Q: The target is a bacterial PadR-type transcription regulator: MKGYLGEFEELVLLTVAGLGEEAYGASIKELIENRTNRNISIGALHSTITRLEEKGLLKSWLGEPTQERGGRRKRFFEVTHQGKISLHEVKSLRDDLWKLSKSTLSLSR

The starting design is a 91-residue minibinder: HNPGEPPASKEDVFEFYDLLEDIYELVKELLHGPLSRAEKRAYRRKIRRQYRALLAFMKEKGGFGEKQIQSAADARAYIREAFREVAEAEQ

Modelled complex:
């Protein structure tokens, strides 16, 4: 059964990819809110990340402890190869539909 | 609310959300991790300590807004629901 990539799941994957080595919960939340003007609860974000990990589209690891976090380790995220494939499939479909719709969606006026 | 208190710094807001994320991860492990009954009890104690640490951090730094206050309340509600769920599963 093929997986379905929801709008918010896609947004999270793209945000993680864009943050590179700086992708962790608070940075993901901040970037999404700044770029979309949405108010993203950390609980909703955590739930979406968990679902993406279960689907094999994200993976995570614990970073090194730091004094600033009282020795706590920060969890970083990375888009998997399958996650990249899913993103490209969605982009390709949208590109095809935009190409078909170009005359109808023209802003020439 | 505390009139006249300077707003929390950007760095403190980031740390607040980092602490909050840590709590959500611990609750996920409690609910879904391969934990024994003894380990589940230890995780519940750890989650309580981490939540108290979040509140202490908020008090120490001050200046947090409605979004952070609501997020802490949401986390408390989530913790209470998770503890209830684990207790019922062990009956």
């Amino acid at each position: 059964m093929k997986g379905y990539l929801g709008e918010f799941e896609e947004l999270v994957l793209l945000t993680v990819a864009g943050l590179g080595e700086e992708a962790y919960g608070a940075s993901i939340k901040e970037l999404i809110e700044n770029r979309t003007n949405r108010n993203i609860s950390i609980g909703a974000l955590h739930s979406t990340i968990t679902r993406l990990e279960e689907k094999g589209l994200l993976k995570s690891w614990l970073g090194e402890p730091t004094q600033e976090r009282g020795g706590r380790r920060k969890r970083f995220f990375e888009v998997t190869h399958q996650g990249k494939i899913s993103l490209h499939e969605v982009k390709s479909l949208r590109d095809d539909l935009w190409k078909l719709s170009k005359s109808t969606l023209s802003l020439s006026r | 609310h505390n009139p006249g208190e300077p707003p929390a710094s950007k760095e403190d807001v980031f740390e607040f959300y980092d602490l909050l994320e840590d709590i959500y991860e611990l609750v996920k492990e409690l609910l879904h991790g391969p934990l024994s009954r003894a380990e589940k009890r230890a995780y519940r104690r750890k989650i309580r300590r981490q939540y108290r640490a979040l509140l202490a951090f908020m008090k120490e730094k001050g200046g947090f807004g409605e979004k952070q206050i609501q997020s802490a309340a949401d986390a408390r509600a989530y913790i209470r629901e998770a503890f209830r769920e684990v207790a019922e599963a062990e009956q």

Where do they meet?

A: The binder's first helix lies against target helices bearing A26, I42 and H46, and a loop bearing R69 and R72. All structures and binding changes here are computed predictions, unconfirmed by measurement.

Q: Binder L20 rests against target I42. What does L20Y do?

A: The modelled interface deteriorates sharply, leaving no reliable pose. Tyrosine is probably too bulky here.

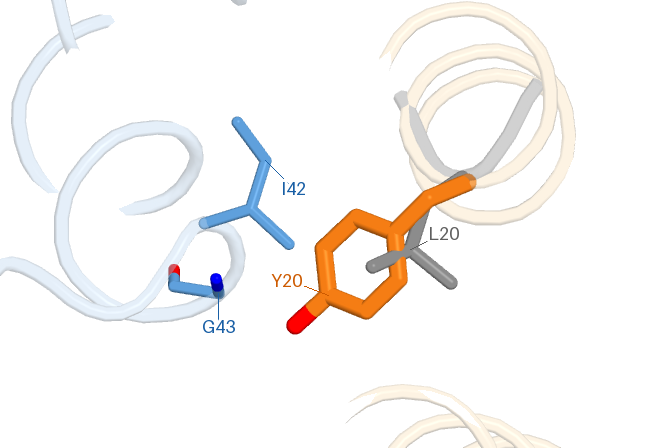
L20Y beside target I42 and G43, with the old side chain gray, the new one orange and target residues blue. Dashes in these pictures mark polar contacts in a single prediction; the text follows the consensus of the predictions, so the two can differ.

Q: The binder's Y24 lies against target I42, G43 and H46. What about Y24N?

A: It is predicted to impair binding severely, and placement becomes uncertain. Asparagine likely cannot cover the same surface.

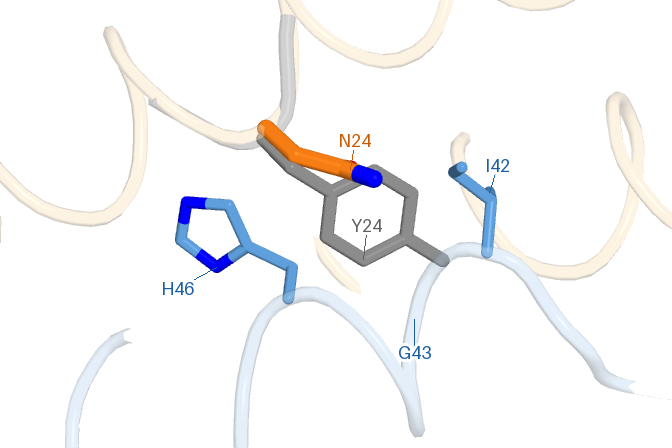
Y24N near target I42, G43 and H46.

Q: Binder D18 forms a salt bridge with target R69, and D22 with R69 and R72. And D18Y with D22W?

A: The modelled interface deteriorates greatly, without a dependable pose. Lost charge pairing is plausible, though neither change is isolated.

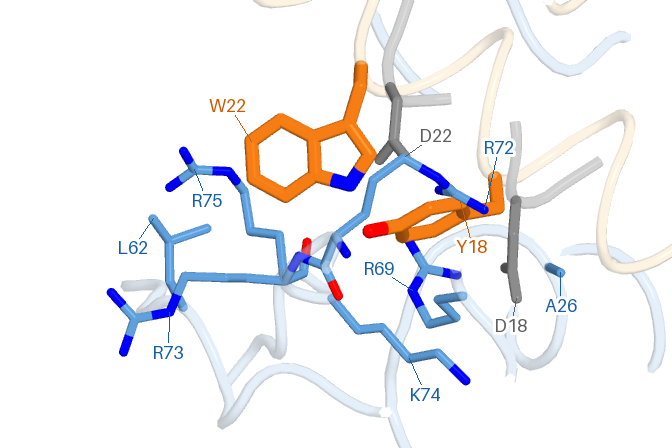
D18Y and D22W near target R69 and R72.

Q: Binder K28 touches target H46 and T50 and pairs with E53, while K67, on the third helix, grazes target N39. How does K28R with K67Y fare?

A: This variant is predicted to impair binding. Its pose is uncertain, so contacts cannot explain why.

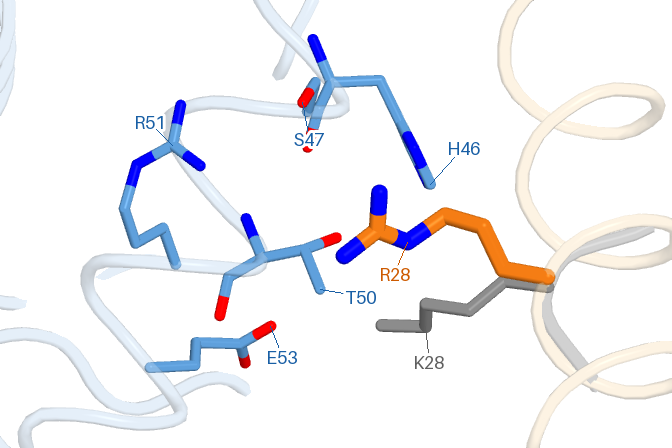
K28R near target H46, T50 and E53.

Q: Binder F14 sits against target A26 and E30. What if F14D accompanies L20S, beside target I42?

A: The modelled interface improves greatly, making this the baseline. D14 touches and hydrogen-bonds to the target's Y24, S20 only brushes I42, and binder Y17 gains contact with A26. The hydrogen bond or reduced crowding may help, but their shares are unknown.

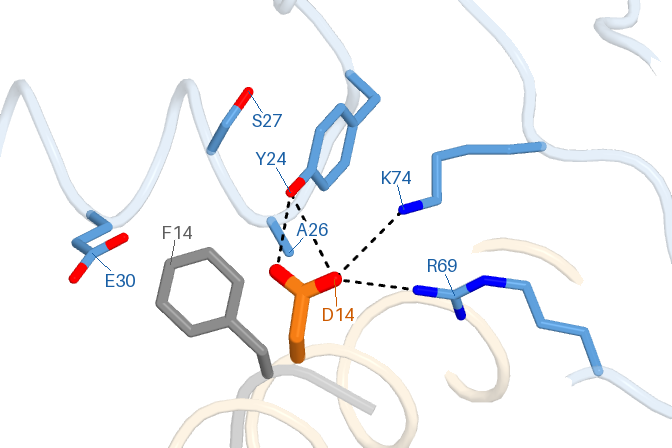
F14D near target Y24, A26 and E30.

Q: Binder L19 leans on target R72. What follows from L19M?

A: It is predicted to improve binding and joins the baseline. M19 still meets R72, while binder E21 gains contact with target H46 and a salt bridge to R75. Flexible methionine may let the helix settle better.

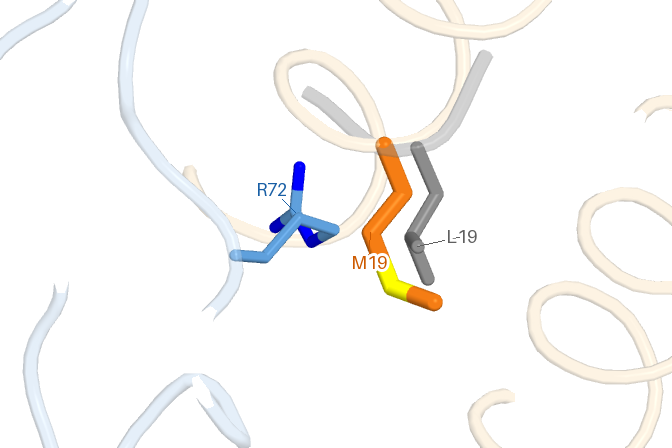
L19M beside target R72.

Q: Binder E15 pairs with target R69 and R72, and D22 with R72. What about E15T with D22Q?

A: The modelled interface deteriorates badly, with no trustworthy placement. Neutralizing both acids probably weakens attraction to the basic loop.

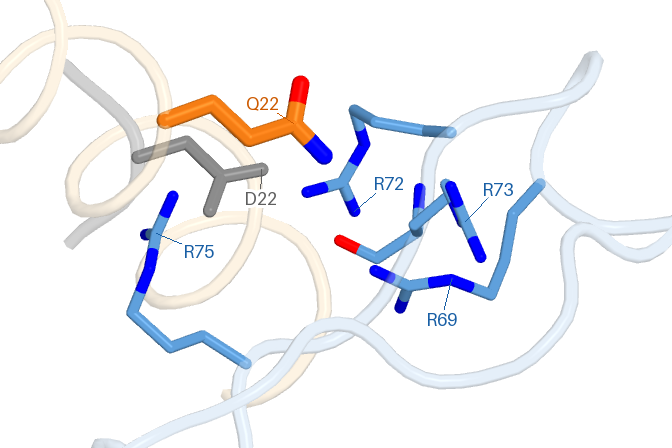
D22Q near target R69 and R72.

Q: Binder D14 bonds to target Y24, while D18 pairs with target R69 and R72 and touches K74. And D14L with D18W?

A: They are predicted to impair binding greatly, and no clear pose emerges. Hydrophobic replacements presumably cannot reproduce those polar contacts.

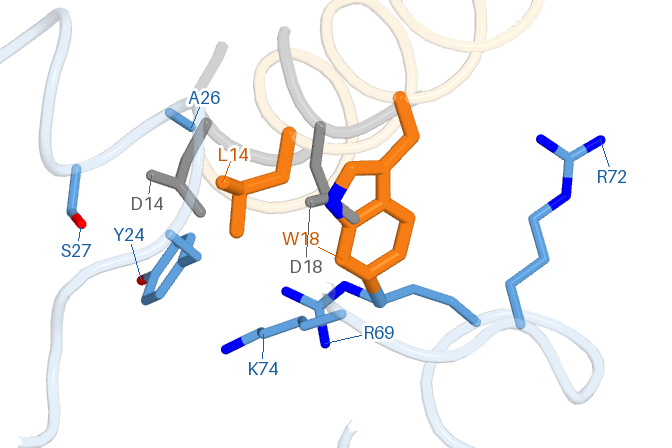
D14L and D18W near target Y24, R69 and R72.

Q: Binder Y17 covers target A26, K29 and I42, and M19 meets R72. What happens with Y17W and M19L?

A: The modelled interface deteriorates sharply. W17 additionally reaches target G25 and L45, but binder D18 loses R72 and K74. Undoing L19M probably contributes, and the larger ring may displace the helix.

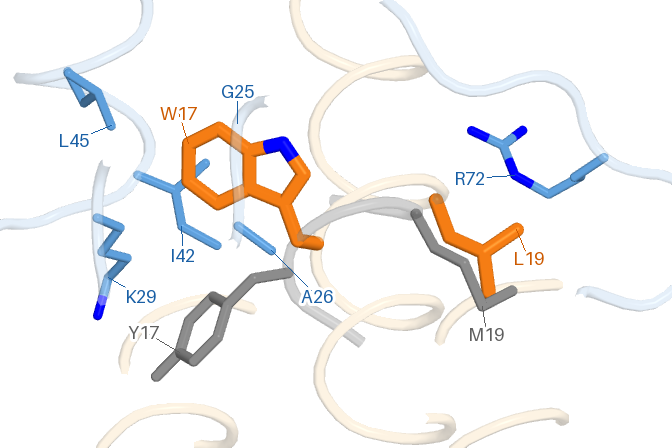
Y17W and M19L near target A26, K29, I42 and R72.

Q: Binder E21 touches target I42 and H46 and pairs with R75. What if E21R comes with D14P, beside target Y24?

A: This is predicted to impair binding severely. P14 touches target Y24 and A26 without the hydrogen bond, and R21 puts a positive charge near R75. Repulsion and proline's strain on the helix could both matter.

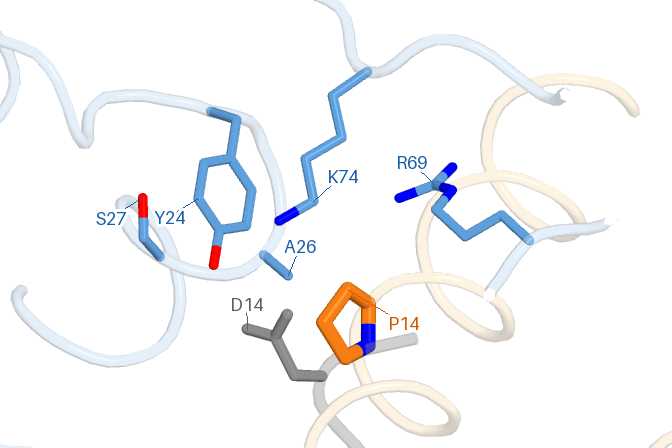
D14P near target Y24 and A26.

Q: And E21Q with Y24H, where the binder's tyrosine meets target G43 and H46?

A: The modelled interface deteriorates greatly. H24 keeps both contacts, but Q21 retains only H46. Losing the R75 salt bridge without compensation is a possible cause.

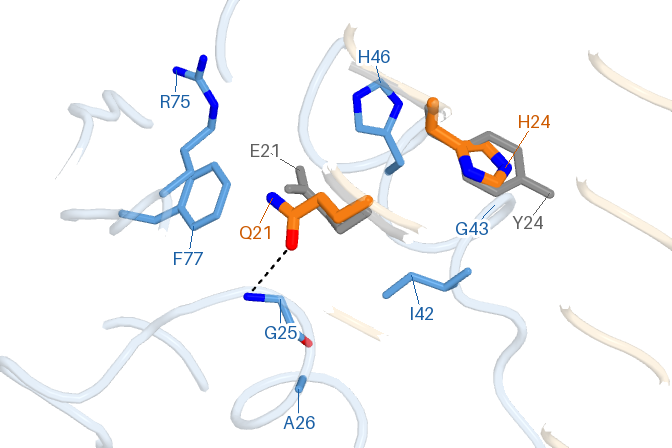
E21Q and Y24H near target G43, H46 and R75.

Q: Binder D22 pairs with target R72, and K28 lies along H46 and T50. How does D22Q with K28L do?

A: It is predicted to impair binding heavily, leaving the pose unresolved. Both variants containing D22Q fare poorly, which suggests the charge matters without isolating it.

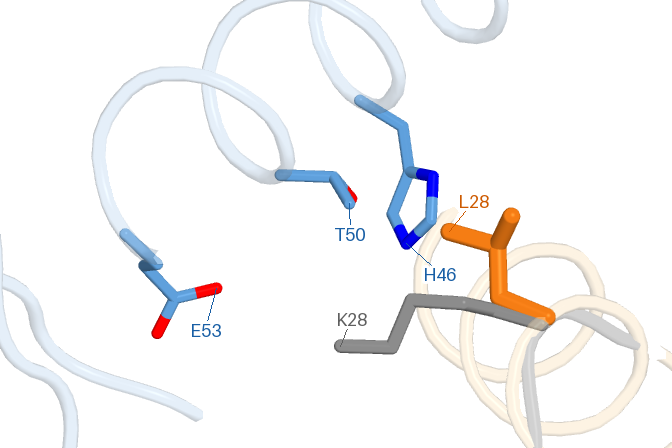
K28L near target H46, T50 and E53.

Q: Binder D18 and M19 both contact target R72. What about D18Y with M19K?

A: The modelled interface deteriorates steeply, with no reliable placement. Removing an acid and adding a base likely suits this positive loop poorly.

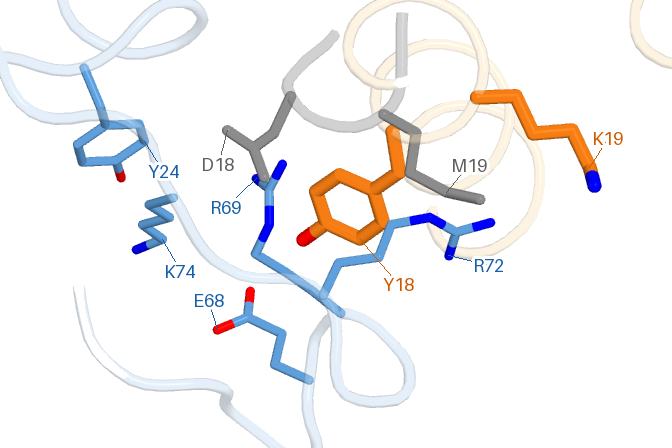
D18Y and M19K near target R69, R72 and K74.

Q: Binder E21 and D22 pair with target R75 and R72, respectively. What do E21V and D22K do?

A: Together they are predicted to impair binding greatly. The binder shifts, V21 touches only H46, and K22 finds no stable partner. The lost salt bridges apparently go uncompensated.

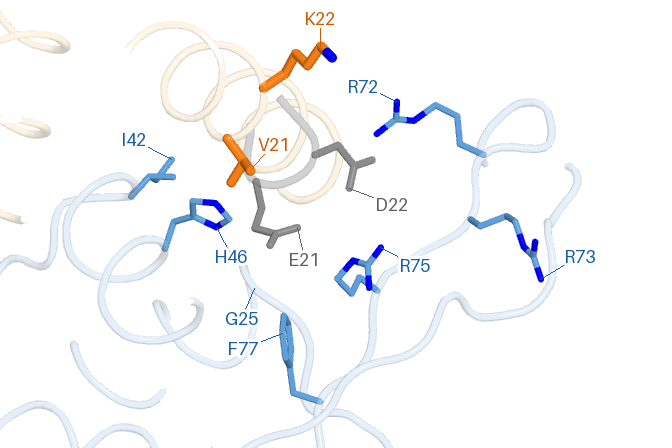
E21V and D22K near target H46, R72 and R75.

Q: Binder S20 and K67 lightly brush target I42 and N39, respectively. And S20P with K67R?

A: The modelled interface deteriorates severely, and the pose is uncertain. Proline may distort the first helix, although an effect of K67R cannot be excluded.

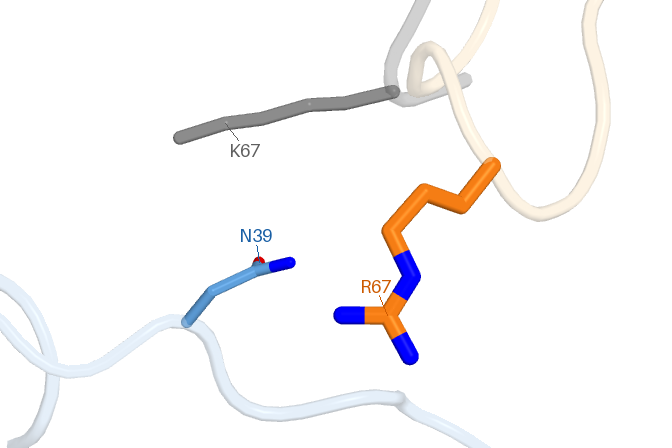
K67R beside target N39.

Q: Binder E25 hydrogen-bonds to target H46 and touches R75, the salt-bridge partner of binder E21. What about E21F with E25W?

A: The modelled interface improves, and both changes enter the baseline. F21 nestles among target G25, I42, L45, H46, I49 and F77, while W25 lies against E53, R75 and F77. Burying this largely hydrophobic patch probably outweighs the lost polar contacts, though neither ring can be credited alone.

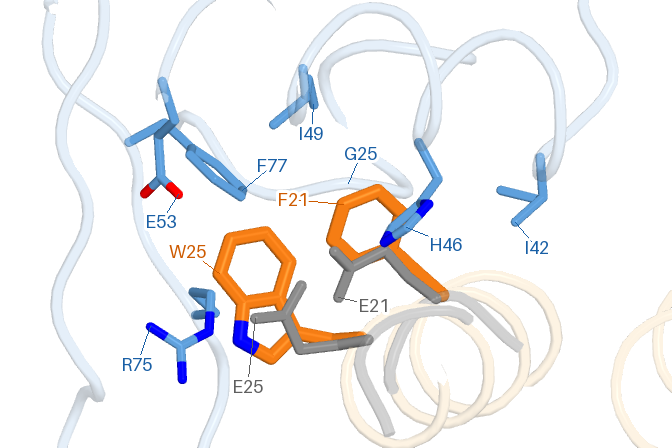
E21F and E25W near target I42, H46, I49, R75 and F77.

Q: Which variant ranks best overall?

A: The one carrying F14D, L19M, L20S, E21F and E25W, which together are predicted to improve binding greatly over the start: HNPGEPPASKEDVDEFYDMSFDIYWLVKELLHGPLSRAEKRAYRRKIRRQYRALLAFMKEKGGFGEKQIQSAADARAYIREAFREVAEAEQ

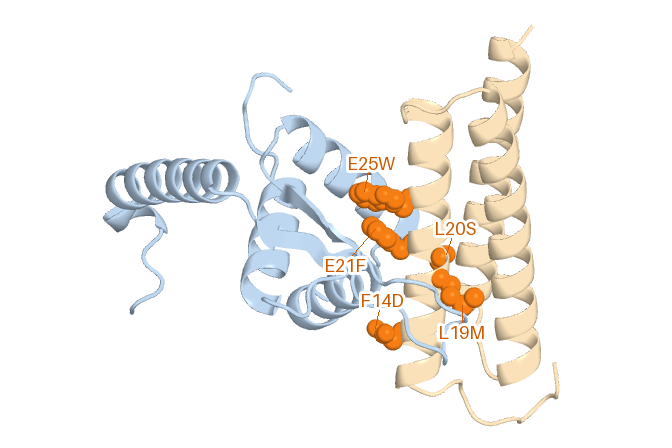
The final complex, with the target pale blue, the binder pale orange and side chains that differ from the start as orange spheres.

Q: What does this target want from a binder?

A: The predictions favor a helix offering both acids and aromatic rings. Binder E15, D18 and D22 pair with the target's loop arginines, with M19 alongside, while K10 pairs with target E30. Binder Y17, F21, Y24 and W25 cover the surface from target A26 across I42 and H46 to F77. Aspartate at binder position 14, bonding to target Y24, is favored together with a small serine at 20.

They disfavor removing the loop-facing acids, placing positive charges near target arginines, or putting proline in this helix, although that evidence comes from paired changes. Tyrosine at binder position 20 and asparagine at 24 are each disfavored alone. Giving up the salt bridge at 21 appears worthwhile only when broad packing replaces it.